# Tuning a minibinder against a VapC toxin

The target was a VapC family toxin from a type II toxin-antitoxin system in Bryobacterales. The sequence used may represent just one domain of the protein.

Target sequence: MQAFVLDVSACLPWCFEDEFSPLADQALDWAAEGSTLHFPAIWPLEIGNALHQAVRRQRITQEQAGRFLQELGNFLFHIHPPPDLFKLPTLLDLSRRHGLTVYDAAYLDLAMRLALPVATQDEALIRACTGVNVPLVGPTALPPE

Starting minibinder, 63 residues long: SFEEAKRIVRPAVEEFIAEYRREHGDRADEAERRMRGSYRRVVMHFLINGNLDAVVRLLRYLA

Every structure and every effect on binding described here came from a model's prediction of the complex, and none was measured.

The starting design presented its second helix to the target. Along that helix, S38 hydrogen-bonded to target D25, and R40 formed salt bridges with target D29 and E33. Binder R41 paired with target D25 and reached the backbone of target P13 and E19, while binder H45 rested against target F16 and E17. Binder M44, L47 and I48 covered a patch that included target C15, L28, F68, E71 and F75.

The third helix laid R57, L58, Y61 and L62 along the target's acidic loop, from E17 to F20. The first helix contributed F2, which touched target A32.

Each variant was built on the best design so far, called the baseline, and compared with it.

## 1. Y61W

Y61W, in the third helix, left computed binding about where it was. The tyrosine had lain against target D18, E19 and F20 and hydrogen-bonded to the D18 backbone. Tryptophan covered the same residues without that bond, suggesting that the bond was dispensable or that the larger ring made up for it. The starting design remained the baseline.

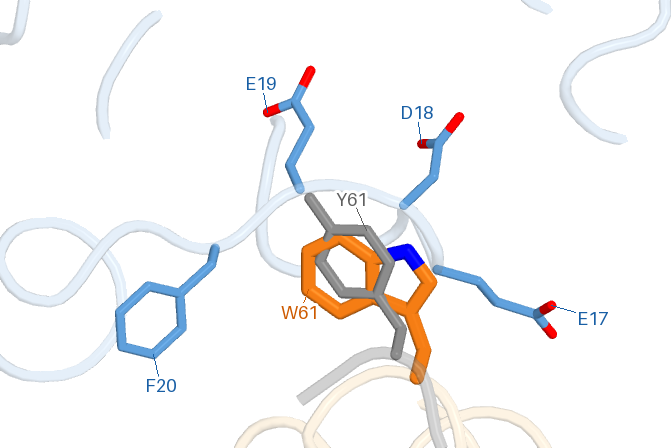
Y61W beside target E17, D18, E19 and F20, with the old side chain in gray, the new one in orange and target residues in blue. Only one of the repeated predictions is pictured each time, with dashes for its possible hydrogen bonds; the text follows the consensus of the predictions, so the two can differ.

## 2. R41P

R41P, in the second helix, was predicted to destabilize the complex and was dropped. Arginine had linked the backbone of target P13 and E19 with the side chains of W14 and D25. The variant could not be placed reliably, so its contacts were unknown. Proline cannot donate hydrogen bonds and tends to disrupt helices, either of which could explain the loss.

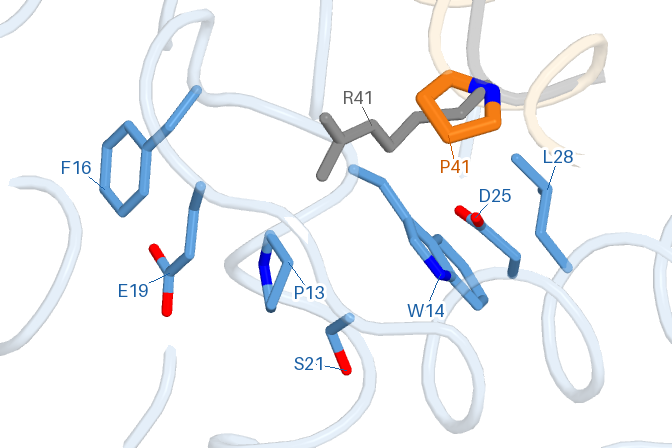
R41P, with the variant overlaid on the baseline's pose, near target P13, W14, E19 and D25.

## 3. K6E

With K6E, a charge reversal in the first helix, computed binding went up sharply. Neither side chain made a lasting contact with the target. Elsewhere, binder M44 gained contact with target F68, and binder R41 lost its bond to the target P13 backbone.

Those shifts did not explain so large a gain. An effect on the binder's own fold was possible but unconfirmed. K6E joined the baseline.

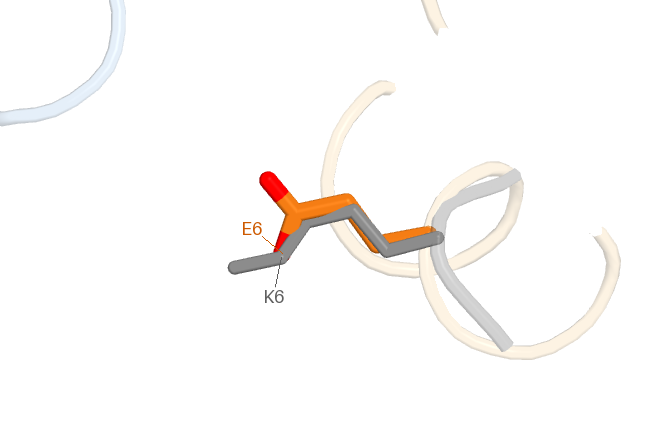
K6E, with no target residue near enough to be drawn.

## 4. F2L

The F2L variant came out behind in the prediction. From the first helix, phenylalanine had spanned target A32 and F75 in this baseline, whereas leucine reached only F75. Binder M44 also lost target F68, and binder H45 lost a bond to the target W14 backbone. The broad ring probably filled this hydrophobic spot better, and F2 was retained.

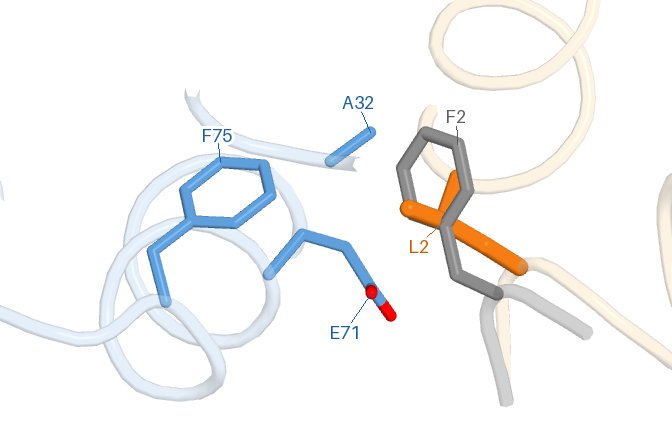
F2L with target A32, E71 and F75.

## 5. L58K

Placing lysine in the third helix through L58K made little predicted difference, and the baseline stood. Like leucine, it leaned on target E17, and it added hydrogen bonds to the backbone of E17 and E19. However, binder M44 parted from target F68, and binder H45 lost its bond to target W14. Gains and losses may have cancelled.

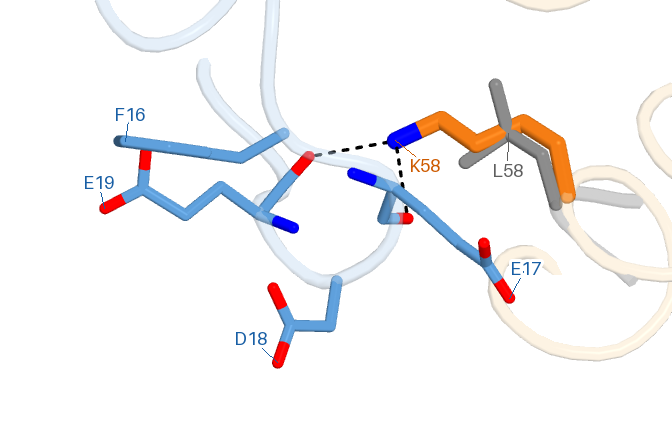
L58K next to target F16, E17, D18 and E19.

## 6. R41K/H45Q

R41K/H45Q changed neighbouring turns of the second helix and was predicted to stabilize the complex. Arginine had bonded to the backbone of target F16 and E19 and paired with D25. Lysine gave up the salt bridge but bonded to the backbone of P13 as well as F16 and E19. At binder position 45, histidine's bonds to the backbone of target W14 and F16 became glutamine's bonds to W14 and C15.

Lysine's compact ammonium group can sit among converging carbonyl oxygens, and glutamine is a flexible donor, so the pair plausibly suited this stretch where a target helix gives way to a loop. Neither could be credited alone. Both were carried forward.

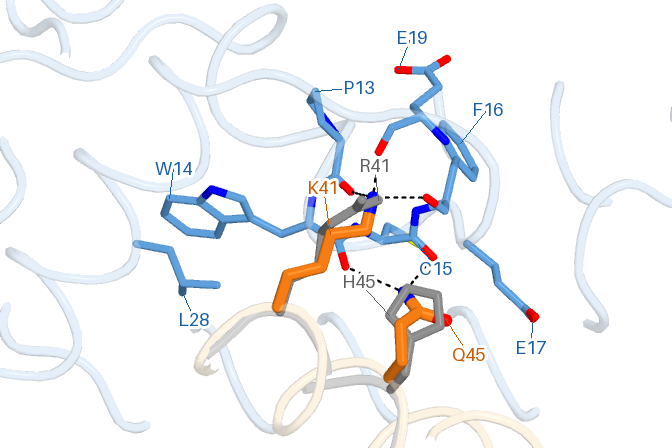
R41K/H45Q among target P13, W14, C15, F16, E17 and E19.

## 7. R40K/K41Y

R40K/K41Y, also in the second helix, was predicted to bind far worse and was discarded. Binder K40 kept the salt bridge to target E33 but not the one to D29. Binder Y41 lay against target W14 and F20 and bonded to the backbone of F16 and F20, losing lysine's bonds to P13 and E19. Binder Q45 also lost its bond to target C15. A bulky, neutral ring may have upset this backbone network, though R40K could have shared the blame.

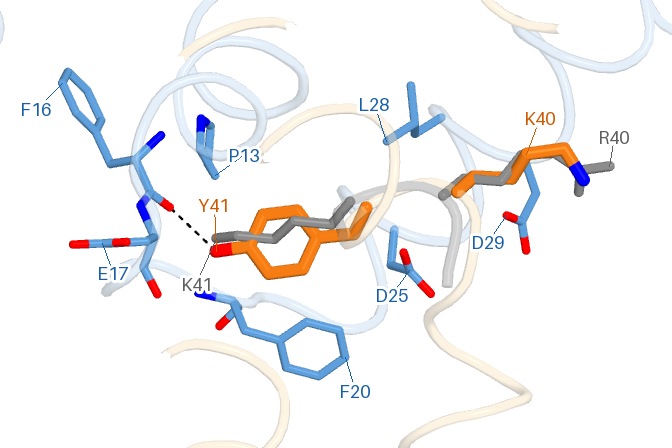
R40K/K41Y with target P13, F16, F20, D25 and D29.

## 8. G50A/L58F

The prediction for G50A/L58F was about level with the baseline, so neither substitution was kept. In the binder loop after the second helix, alanine only grazed target R67, as glycine had. At position 58, leucine's contact with target F20 gave way to phenylalanine's with E17. The interface appeared to have rearranged without gaining much.

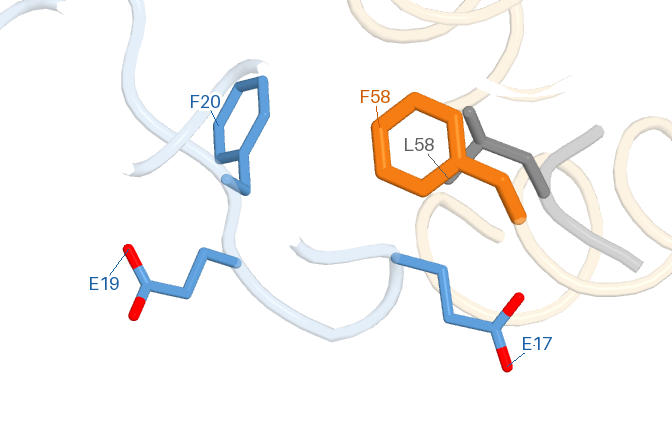
L58F near target E17, E19 and F20.

## 9. Y61L

Y61L came out ahead in the prediction and entered the baseline. By this stage the tyrosine had lost its bond to target D18 and touched only F20. Leucine touched both E17 and F20, and binder R57 settled against target E17. With its hydroxyl no longer bonding to the target, tyrosine may have fitted the loop less well than a purely hydrophobic side chain.

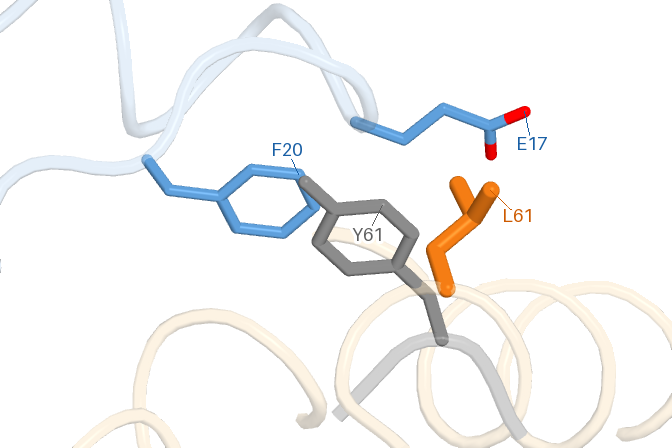
Y61L beside target E17 and F20.

## 10. R40H/V42A/L61F

Computed binding went up with R40H/V42A/L61F. Binder H40 stayed against target L28, D29 and A32, replacing arginine's salt bridges to D29 and E33 with a hydrogen bond to D29. Position 42, also in the second helix, had no persistent target contact before or after. Binder F61 covered target D18, E19 and F20, where leucine had met E17 and F20.

The ring's coverage of the loop may have contributed, as may alanine's preference for helices, but the effects could not be separated. All three substitutions were carried forward.

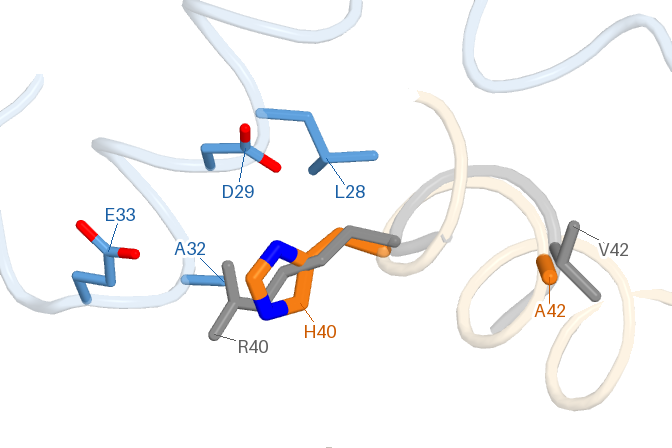
R40H and V42A with target L28, D29, A32 and E33.

## 11. L47M

L47M, late in the second helix, was expected neither to help nor to hurt. Both side chains rested on target E71, while binder F2 lost contact with target F75. Methionine's flexibility found no new partner, and leucine stayed.

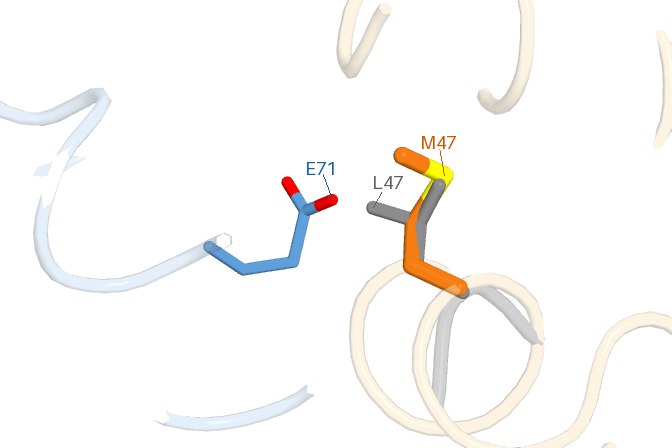
L47M next to target E71.

## 12. S38R

S38R was predicted to destabilize the complex severely and was rejected. From the second helix, serine had hydrogen-bonded to target D25. Arginine formed salt bridges with target D25 and E145 and touched F20, but contacts disappeared between binder R34 and target F20, binder K41 and target W14, and binder L58 and target E17. The long side chain probably crowded its neighbours, at a cost that new charge pairs did not repay.

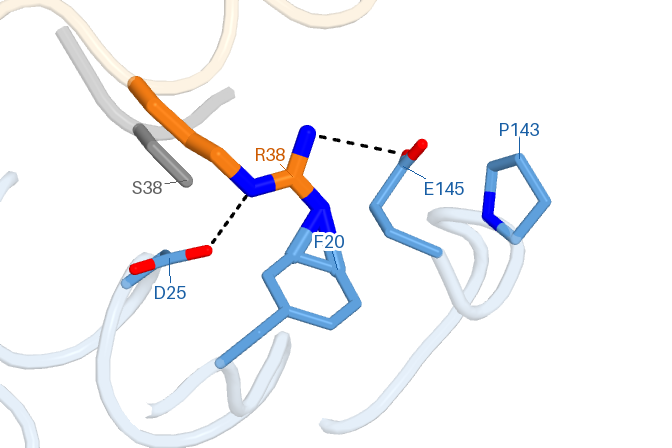
S38R among target F20, D25, P143 and E145.

## 13. Q45R

Under Q45R, computed binding went down. Arginine gained a salt bridge to target E17 and kept the bond to the C15 backbone, but lost glutamine's bond to W14. Next door, binder M44 lost target W14 and L28. A close fit to the backbone seemed to matter more here than matching the loop's negative charge, and Q45 remained.

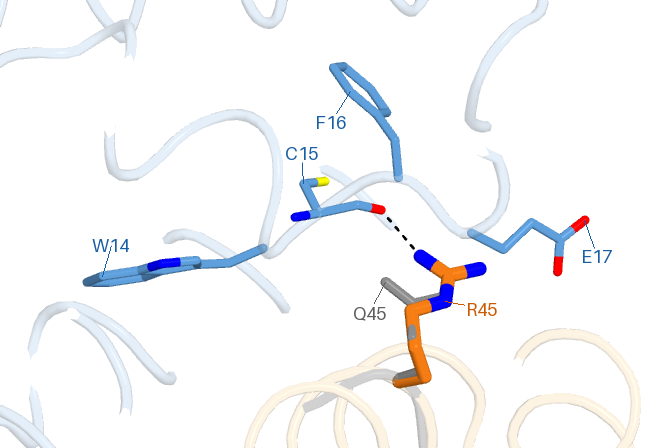
Q45R with target W14, C15, F16 and E17.

## 14. L58F

L58F, this time alone, left the prediction essentially unchanged. Leucine and phenylalanine both lay against target E17, and no other contact shifted. This agreed with the tolerance seen earlier at that position. The baseline kept leucine.

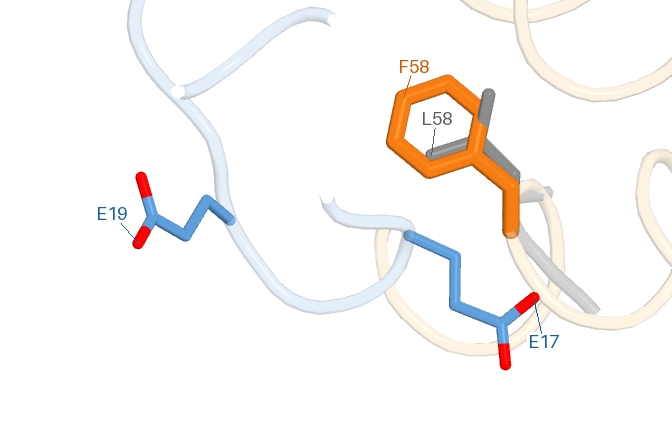
L58F beside target E17 and E19.

## 15. R34F/G50L/F61Y

The R34F/G50L/F61Y variant fell far behind in the prediction and was set aside. In the second helix, F34 touched target F20 as arginine had. In the binder's loop, L50 pressed more fully against target R67, while binder N49 lost its backbone bond to that residue. Binder Y61 bonded to the target D18 backbone but no longer covered E19 and F20.

Reduced coverage of the target loop or strain from replacing a glycine could each have mattered. No single substitution could be blamed.

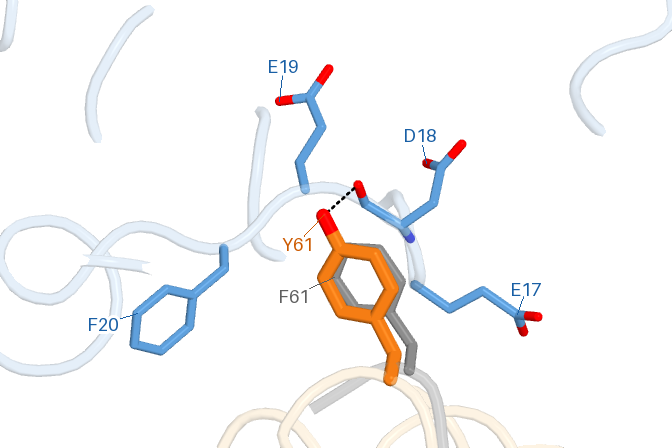
F61Y against target E17, D18, E19 and F20.

## 16. R34V/L47F/R57M

R34V/L47F/R57M was expected to hurt binding greatly, so the baseline held. Binder V34 and F47 kept their predecessors' partners, target F20 and E71. In the third helix, M57 lost arginine's salt bridge to target E17 and scarcely reached it, and binder F61 lost target E19. Removing two positive charges from a binder facing an acidic surface was a plausible cause, although the ring at 47 was never tested alone.

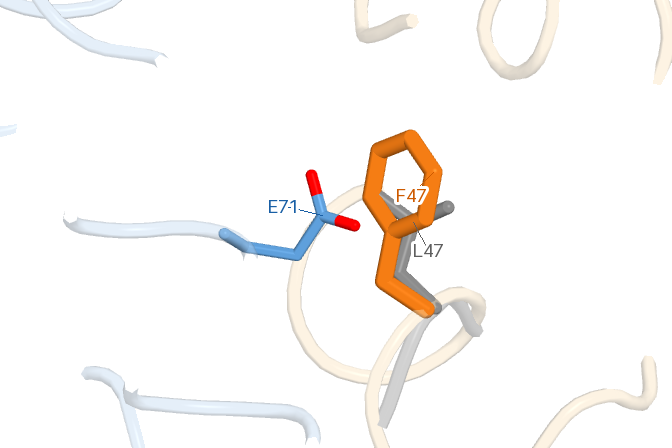
L47F with target E71.

## 17. N49H

Computed binding held steady with N49H, at the end of the second helix. Histidine preserved asparagine's hydrogen bond to target Q64, while the bond from the binder backbone to target R67 disappeared. That bond apparently counted for little here. The substitution was not adopted.

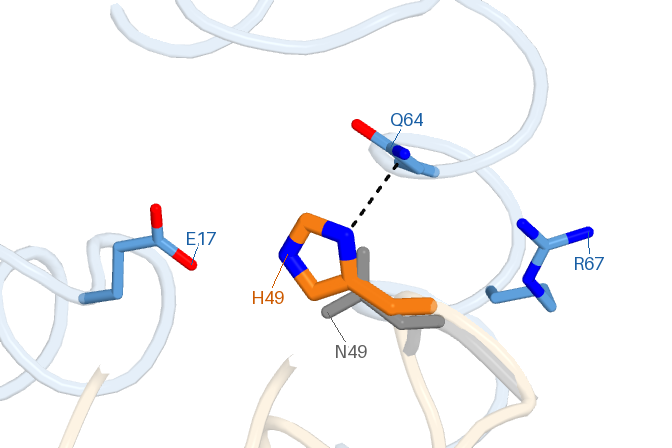
N49H near target E17, Q64 and R67.

## 18. G37L

G37L, in the second helix, was predicted to bind about as well as the baseline. Glycine had only skimmed target D25 and D29, and leucine instead reached L142, near the target's C-terminus. This peripheral contact seemed to add little, and glycine stayed.

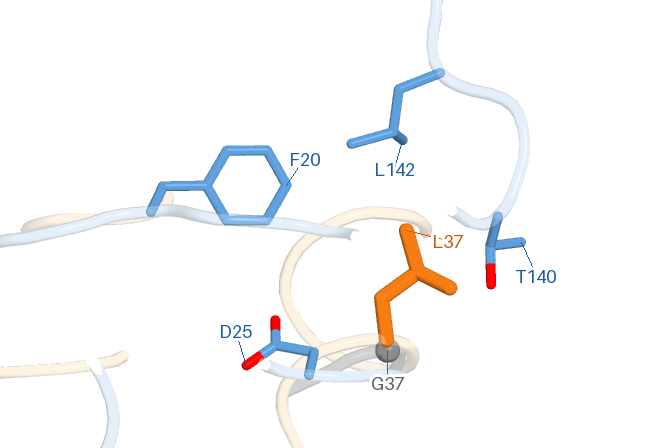
G37L with target F20, D25, T140 and L142.

## 19. K41R/Q45H

K41R/Q45H restored the starting residues at both positions and was predicted to bind worse. Arginine regained the salt bridge to target D25 but lacked lysine's bond to the F16 backbone. Histidine bonded to the backbone of target W14 and F16 in place of W14 and C15, and binder M44 lost target W14 and L28. The result supported variant 6 in a different background, and K41 and Q45 were kept.

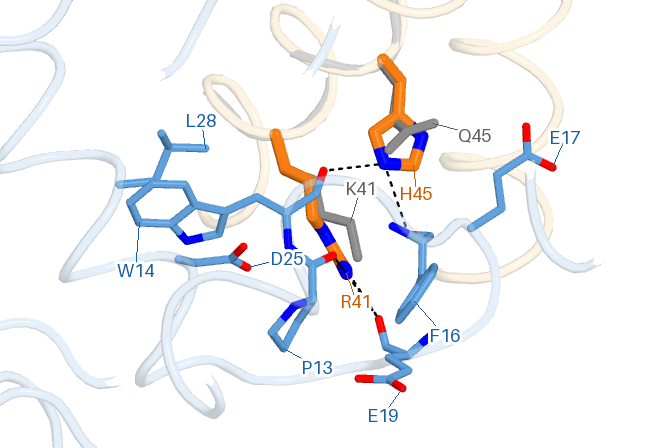
K41R/Q45H among target P13, W14, F16, E17, E19 and D25.

## The final design

The best design overall was variant 10, which differed from the start by K6E/R40H/R41K/V42A/H45Q/Y61F. It was predicted to bind far better than the starting design, and its interface was modelled with confidence.

Final sequence: SFEEAERIVRPAVEEFIAEYRREHGDRADEAERRMRGSYHKAVMQFLINGNLDAVVRLLRFLA

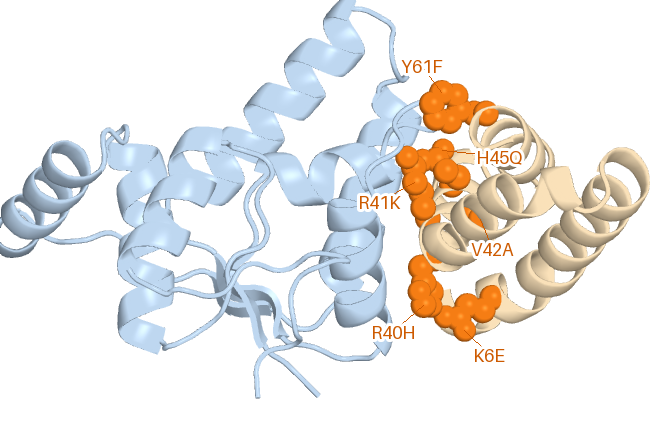
The final complex, with the target in pale blue, the binder in pale orange and side chains that differ from the start as orange spheres.

## What this target wants from a binder

The predictions favored hydrogen-bond donors fitted to the target backbone between P13 and E19, best supplied by binder K41 and Q45 together. Beside them, they favored a small polar S38 facing target D25. Hydrophobic contact came from binder M44 and I48 around target W14, C15, L28 and F68, and from an aromatic F2 across target A32 and F75.

Along the target's acidic loop, the favored design paired binder R57 with E17, set binder R34 against F20 and laid a hydrophobic F61 over D18 to F20. Binder H40 and A42 were favored only as part of a group with F61. Binder E6 brought a large predicted gain with no steady target contact, so positions away from the interface also deserved attention. Binder positions 37, 47, 49 and 58 accepted the single substitutions tried without benefit.

The predictions argued against proline at binder position 41 and leucine at 2, and against the combinations that placed tyrosine at 41 or removed R34, with or without R57. They also disfavored arginine at 38 or 45: despite the target's acidic surface, new salt bridges there came with lost neighbouring contacts and weaker computed binding.